The surface considered here is helical, and it offers a binder two kinds of chemistry side by side. Small aliphatic side chains form shallow greasy patches, while acidic, basic and amide side chains surround them. A binder must therefore cover the greasy parts with side chains of the right size and also give the charged and polar groups suitable partners, because a buried charge or hydrogen-bonding group left unpaired is costly. The target was the chemotaxis protein histidine kinase CheA from Rhodobacterales, in a sequence that may represent one domain of the protein. The binder was a nanobody, a single antibody domain that makes contact mainly through three loops, CDR1, CDR2 and CDR3. Every structure and every outcome below was computed; the comparisons reflect how good the interface was predicted to be, and no experiment stands behind them.

Target sequence: MIEHQKDLSYDDRIAQVRKRFIHTLKDRLDDVLNVVQGEPESSGGETHVRKVHRLLHDMSGNAAMLELDTIEQIVRKGVDIAEHVDTTGADLTQTQITALEAIIQDAHAAAAQLREHYSTL

Starting nanobody sequence: QVQLVESGGGLVQAEGSLRLSCLVSGDTSRILIMGWYRQAPGKQREFVARIYLSGSTDYADSVRGRFTISKDNSKKTLYLQMGSLQPEDTAVYYCRLGSVVSYWGQGTQVTVSS

The two are predicted to dock like this:
Amino acid sequence: MIEHQKDLSYDDRIAQVRKRFIHTLKDRLDDVLNVVQGEPESSGGETHVRKVHRLLHDMSGNAAMLELDTIEQIVRKGVDIAEHVDTTGADLTQTQITALEAIIQDAHAAAAQLREHYSTL
Amino acid sequence: QVQLVESGGGLVQAEGSLRLSCLVSGDTSRILIMGWYRQAPGKQREFVARIYLSGSTDYADSVRGRFTISKDNSKKTLYLQMGSLQPEDTAVYYCRLGSVVSYWGQGTQVTVSS
């Protein structure tokens, strides 16, 4: 990128942030999947379910800010599941794990389309 | 390109039922989300129901338990089964498909009389 483009508008800066976020989506989704499929115990004062909720909520918030509606809606479904379970103090059931895995698979499909759509030299 | 045609709207008495259809033409291989929205006179368009590629569903609280979204991939058709209809369900109903971009139908009128 040349220096001239960095002097451009707020919209150009948002476009660069959007491309960087899209680049991170696969790794973010892989991380969430690992937590969903991992052991229910966690360290560092954060429960397994709370970590799933936090990771999905962060991703949903970034997607919303960057106006990536489809992936935001997909990830938001996962946020709602994790938030519900977290507020009850329970662990994820197998049905909830399966639902989250399906949502993550859908989000991966959305992320791949975004990488294709926003690819550059 | 993807095109959407809604049908199944009409006039129905309160407590009645209707089934809306959305026929999808074109390449649907990249569609990740399908849904229904509605707009009553003088109101903003609001979410009604959504179905994901995985088959998971979401509903607005106002329709949960009364409406059912479904799809038939072989017919390239999205459905909204509406039961226990009330006058406040009166609106133009729109089909929406989501990929990187959104596709919208032209809408079908549903009118629920008391």

Residues were numbered sequentially along each chain, not by an antibody numbering scheme. In the starting model, CDR1 placed Arg30 beside the target's Gln113 and Glu116, with a salt bridge to the latter, while Leu32 and Ile33 covered the greasy surface around Thr70, Ile74, Ala109 and Ala110. In CDR2, Arg50 and Tyr52 both engaged Gln73, Ser54 hydrogen-bonded to Asp106, the backbone of Thr57 hydrogen-bonded to Lys77, and Asp58 formed a salt bridge with that same lysine. In CDR3, Arg96 hydrogen-bonded to Gln73, the backbone of Ser99 hydrogen-bonded to Thr70, and Val100 lay against Gln113 and His117. This design was the first baseline.

The first variant carried p.Val100His, in CDR3. Val100 had made nonpolar contact with the target's Gln113 and His117. Predicted affinity was lower, and the baseline was unchanged. In the model, His100 kept its contact with His117 and its backbone gained a hydrogen bond to Gln113, but the side-chain contact with Gln113 was gone, as was the contact between the binder's Ser54 and Ala102. A likely reason is that the polar imidazole suited this contact less well than an aliphatic side chain.

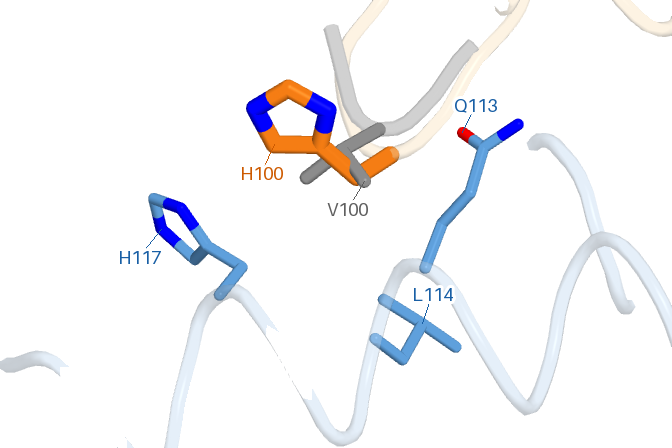
Close-up of p.Val100His beside target residues Gln113, Leu114 and His117, with the old side chain in gray, the new one in orange and the target in blue. In every panel, a dashed line is a polar contact in that particular model; the text goes by what most predictions agree on, which may be fewer bonds.

The same position was then changed to a larger aliphatic residue, p.Val100Ile, again replacing a valine that touched Gln113 and His117. Predicted affinity was about the same, so the baseline stayed as it was. Ile100 retained both contacts and reached Leu114 as well. The extra carbon apparently fitted without adding anything that mattered to the prediction.

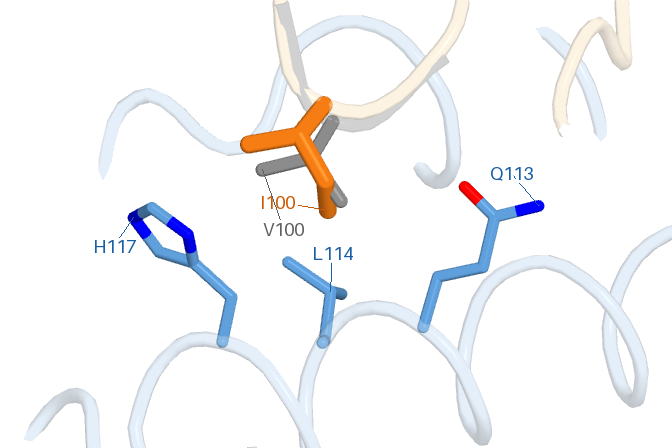
Close-up of p.Val100Ile beside target residues Gln113, Leu114 and His117.

The next variant, p.Tyr52Phe, removed a single hydroxyl group from CDR2. The side chain of Tyr52 had hydrogen-bonded to the backbone of the target's Gln73, and its ring had rested against Ile74 and Lys77. Predicted affinity was higher, and the mutation was carried into the baseline. Phe52 gave up the hydrogen bond but now made side-chain contact with Gln73 as well as Ile74 and Lys77. Nearby, Asp58 lost some of its contact with Lys77 and came close to Asp80, a like charge. The gain may mean that an aromatic ring was what this spot required, and that burying the hydroxyl had cost more than its hydrogen bond returned.

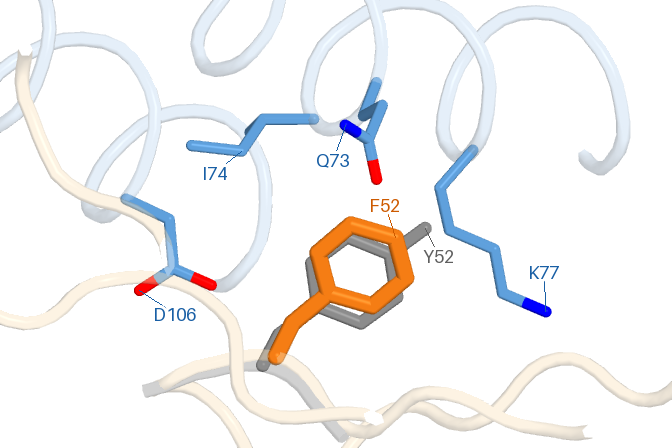
Close-up of p.Tyr52Phe beside target residues Gln73, Ile74, Lys77 and Asp106.

On this new baseline, p.Ile33Tyr placed a large aromatic residue in CDR1, where Ile33 had filled the space between Thr70, Gln73 and Ile74. Predicted affinity was much lower, and the mutation was not kept. Tyr33 touched only Thr70. Around it, Phe52 lost its contact with Gln73, and the salt bridge from Asp58 to Lys77 disappeared, although Ser56 gained a hydrogen bond to that lysine. The bulkier, more polar side chain probably did not fit the space that isoleucine had occupied.

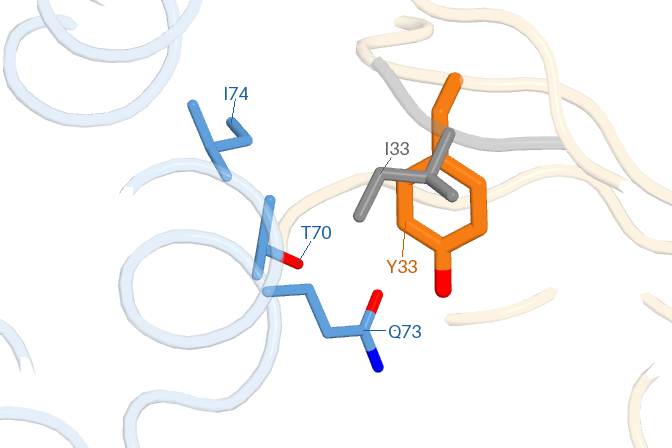
Close-up of p.Ile33Tyr beside target residues Thr70, Gln73 and Ile74.

The variant p.Val101Leu changed a CDR3 residue that had no steady contact with the target. Predicted affinity was essentially unchanged, and the baseline remained in place. Leu101 made no steady contact either, which is probably why one aliphatic residue served as well as the other.

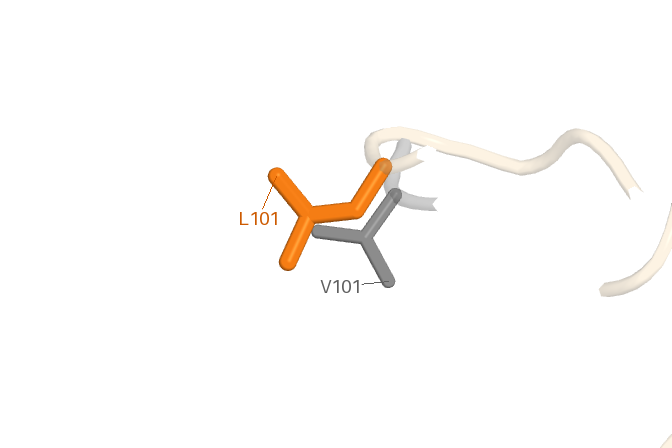
Close-up of p.Val101Leu, where no target residue lies close enough to be drawn.

Position 52 was then revisited with p.Phe52Leu, which kept a greasy side chain but removed the aromatic ring. Phe52 had been in contact with Gln73, Ile74 and Lys77. Predicted affinity was much lower, so phenylalanine stayed. Leu52 touched only Ile74, and the neighboring salt bridge between Asp58 and Lys77 was lost. The smaller, non-aromatic side chain presumably covered too little of this surface.

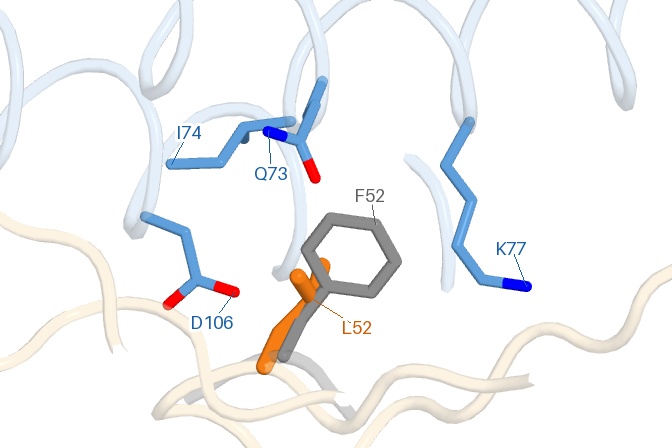
Close-up of p.Phe52Leu beside target residues Gln73, Ile74, Lys77 and Asp106.

In p.Ser56Asp, a small polar residue of CDR2 was exchanged for an acidic one. Ser56 had been in contact with Lys77, a basic residue that Asp58 already engaged. Predicted affinity was much lower, and the variant was set aside. Asp56 still touched Lys77, but no new salt bridge appeared, and Ser54 lost its contact with Ala102. The close approach of Asp58 to Asp80 was also relieved, which should have helped if anything. These contacts do not explain so large a drop.

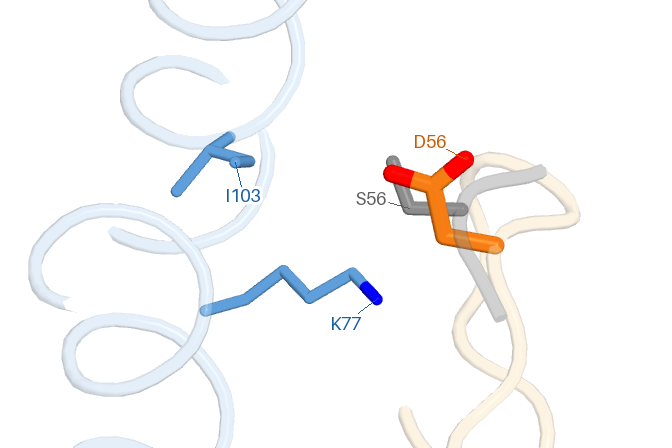
Close-up of p.Ser56Asp beside target residues Lys77 and Ile103.

The variant p.Leu53Arg introduced a positive charge at the tip of CDR2. Leu53 had come only marginally near the target's Asp106. Predicted affinity was higher, and the baseline now carried p.Tyr52Phe + p.Leu53Arg. Arg53 formed a salt bridge with Asp106. In exchange, the side chain of Ser54 lost its hydrogen bond to the same aspartate and its contact with Ala102, while the backbone hydrogen bond from Ser54 to Asp106 remained. Pairing opposite charges was the likely source of the gain.

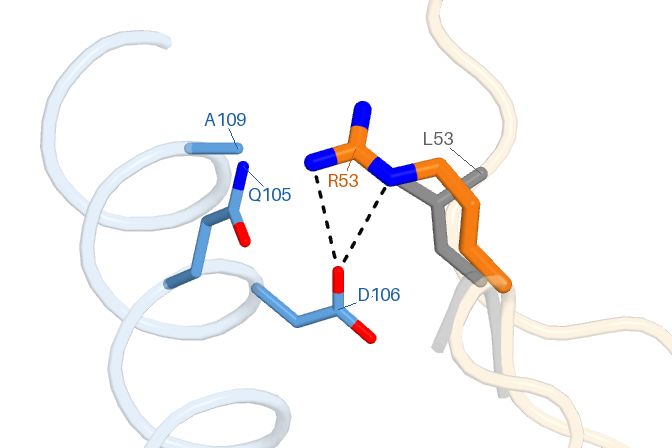
Close-up of p.Leu53Arg beside target residues Gln105, Asp106 and Ala109.

Because the baseline had changed, p.Val100Ile now met a slightly different interface. Val100 touched Leu114 and His117, and its backbone hydrogen-bonded to Gln113. This time predicted affinity was lower, and valine was retained. Ile100 kept the contacts with Leu114 and His117 but lost the backbone hydrogen bond, while Ser54 regained its contact with Ala102. The larger side chain may have been slightly too bulky for the loop to keep that hydrogen bond, a cost that could not arise in the original design, where the bond was absent.

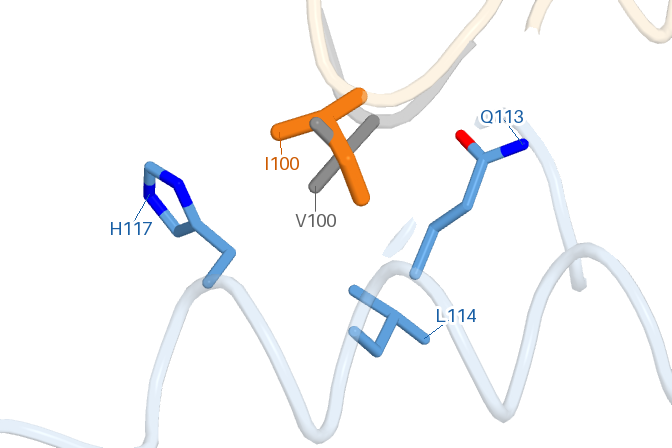
Close-up of p.Val100Ile in the updated baseline, beside target residues Gln113, Leu114 and His117.

In p.Ser99Ala, CDR3 lost one hydroxyl group. The contact listed for Ser99 was a hydrogen bond from its backbone, not its side chain, to Thr70. Predicted affinity was much lower, and the baseline did not change. The model no longer placed the binder reliably, so the new contacts could not be read. Alanine also has a backbone able to hydrogen-bond, so the known contact does not explain why the loss of the hydroxyl mattered.

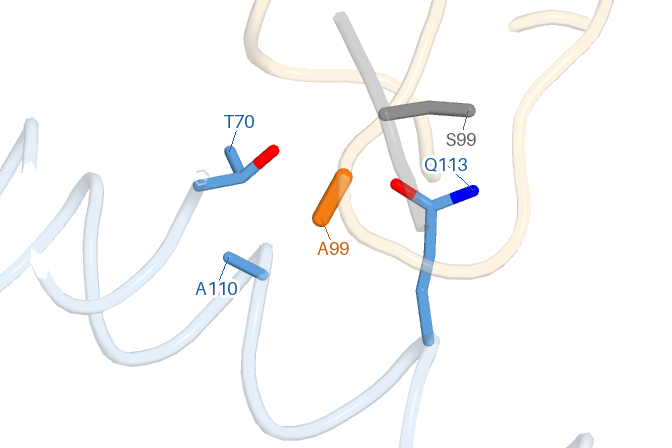
Close-up of p.Ser99Ala beside target residues Thr70, Ala110 and Gln113.

The variant p.Leu32Val shortened an aliphatic side chain in CDR1. Leu32 had sat among Thr70, Ile74, Ala109 and Ala110, the greasiest part of the site. Predicted affinity was much lower, and leucine was kept. Again no dependable placement of the binder emerged. Valine is equally nonpolar but smaller, so the likely problem was a poorly filled space.

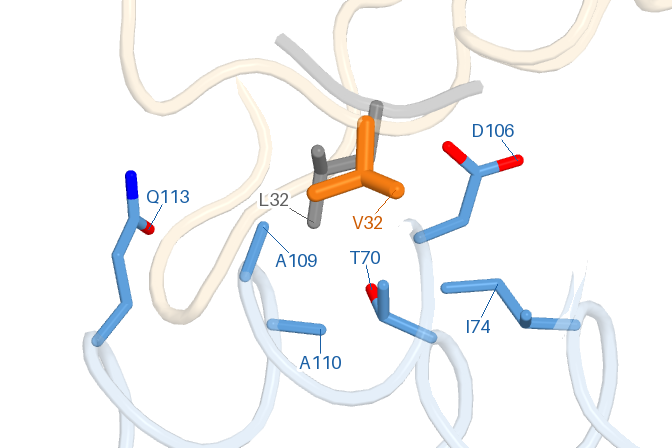
Close-up of p.Leu32Val beside target residues Thr70, Ile74, Asp106, Ala109, Ala110 and Gln113.

With p.Arg53Ile, position 53 lost the charge that had formed the salt bridge with Asp106 and became aliphatic again. Predicted affinity was lower, and Arg53 stayed in the baseline. Ile53 had only slight contact with Asp106. Some contacts returned nearby: the side chain of Ser54 hydrogen-bonded to Asp106, and Leu32 and Val100 both touched Gln113, although Val100 lost its backbone hydrogen bond there. These changes evidently did not make up for the missing salt bridge, in keeping with the earlier gain from leucine to arginine.

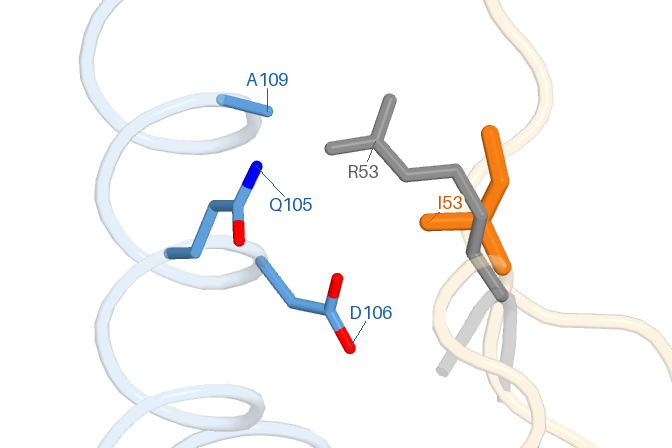
Close-up of p.Arg53Ile beside target residues Gln105, Asp106 and Ala109.

The variant p.Arg50Ile removed another CDR2 arginine. Arg50 had hydrogen-bonded to Gln73 and lain against it, though it also sat near the like charge of Arg76. Predicted affinity was much lower, and the mutation was rejected. The whole binder shifted on the target: Ile50 now touched His117, while the backbone hydrogen bond from Ser54 to Asp106 and the salt bridge from Asp58 to Lys77 were both lost. An aliphatic side chain cannot hydrogen-bond to Gln73, which probably left the original arrangement without an important anchor.

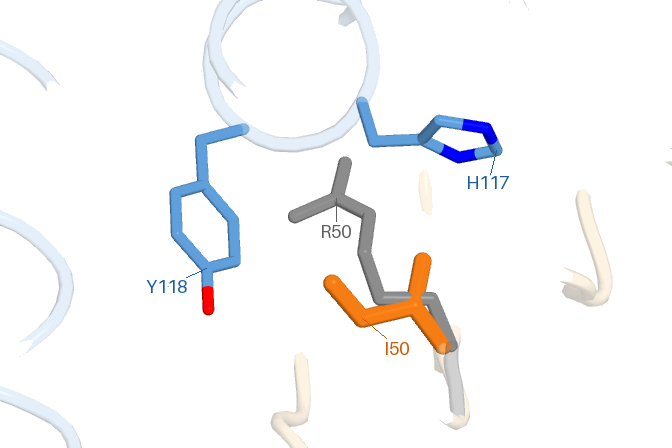
Close-up of p.Arg50Ile near target residues His117 and Tyr118, with the old binder laid onto the new pose.

In p.Arg30Tyr, the basic residue of CDR1 was replaced by a neutral aromatic one. Arg30 had formed a salt bridge with Glu116, touched Gln113 with its side chain and hydrogen-bonded to Gln113 through its backbone. Predicted affinity was much lower, and arginine was retained. Tyr30 kept only the backbone hydrogen bond, and Val100 lost its own backbone hydrogen bond to Gln113. Tyrosine carries no positive charge to offer Glu116, the most likely reason for the drop.

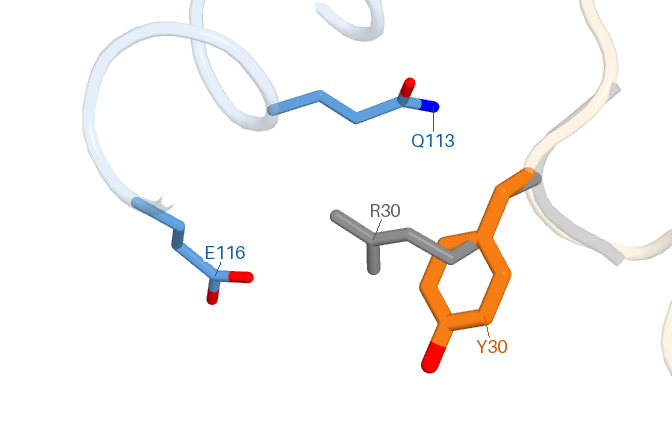
Close-up of p.Arg30Tyr beside target residues Gln113 and Glu116.

The variant p.Phe52Trp enlarged the aromatic ring that touched Gln73, Ile74 and Lys77. Predicted affinity was much lower, and phenylalanine remained. The model gave no trustworthy position for the binder, so individual contacts could not be compared. Since leucine had also fared badly here, the site appeared to need an aromatic ring, but one no larger than phenylalanine's.

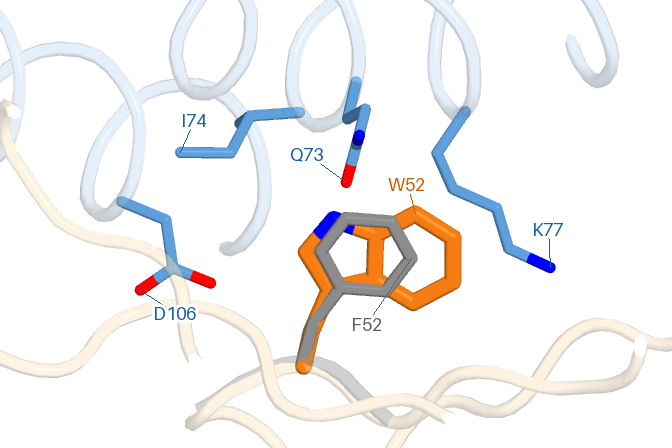
Close-up of p.Phe52Trp beside target residues Gln73, Ile74, Lys77 and Asp106.

In p.Gly98Ser, the most flexible kind of residue was replaced in CDR3, next to Ser99. Gly98 had made only fleeting contact with Thr70. Predicted affinity was higher, and the mutation joined the baseline. Ser98 had no more than the same slight contact, so the interface itself does not explain the gain. A less flexible loop is one possibility, but the model did not test it.

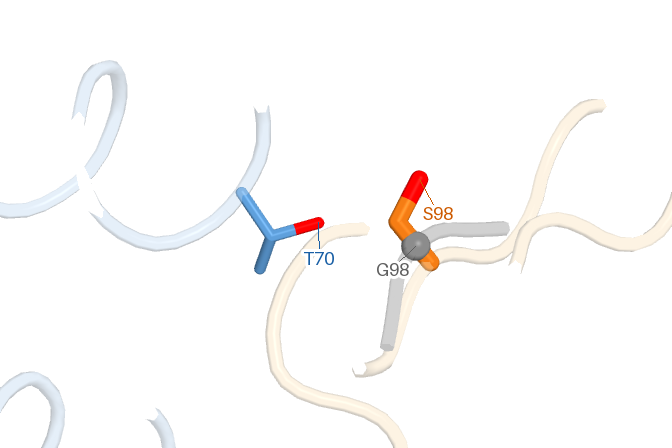
Close-up of p.Gly98Ser beside target residue Thr70.

The best design overall therefore carried p.Tyr52Phe + p.Leu53Arg + p.Gly98Ser, and its predicted affinity was much higher than that of the starting nanobody.

Final nanobody sequence: QVQLVESGGGLVQAEGSLRLSCLVSGDTSRILIMGWYRQAPGKQREFVARIFRSGSTDYADSVRGRFTISKDNSKKTLYLQMGSLQPEDTAVYYCRLSSVVSYWGQGTQVTVSS

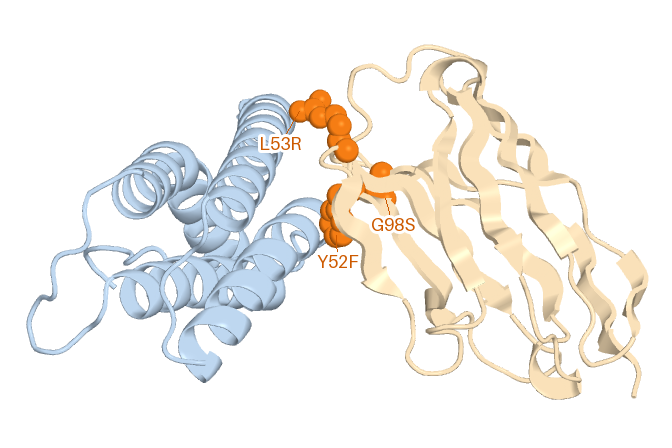
The whole final complex, with the target in pale blue, the binder in pale orange and the side chains that differ from the start shown as orange spheres.

Taken together, the predictions favored a binder that matched this site in both size and charge. Around Thr70, Ile74, Ala109 and Ala110, they favored leucine at position 32 and isoleucine at position 33; a shorter residue at the first and a large aromatic at the second were both strongly disfavored. Against Gln73, Ile74 and Lys77, position 52 called for phenylalanine over tyrosine, leucine or tryptophan.

Basic side chains were favored where the target offered acidic or amide partners: Arg30 for Glu116, Arg53 for Asp106 and Arg50 for Gln73. Each neutral replacement tested at these positions lowered predicted affinity. Opposite charge alone was no guarantee, however, since an aspartate at position 56, close to Lys77, was strongly disfavored; serine was the better choice there. Asp58 formed a salt bridge with Lys77 in the final model, but it was never varied, so its own importance remains untested.

In CDR3, a compact aliphatic residue suited position 100. Valine was the safest choice, because isoleucine matched it in one background and fell behind in another, while histidine was worse. Serine was favored at positions 98 and 99 for reasons the contacts do not reveal, and position 101, away from the target, tolerated either valine or leucine. The changes to avoid, on these predictions, were those that removed a paired charge, left the greasy patch underfilled or forced an oversized ring into it.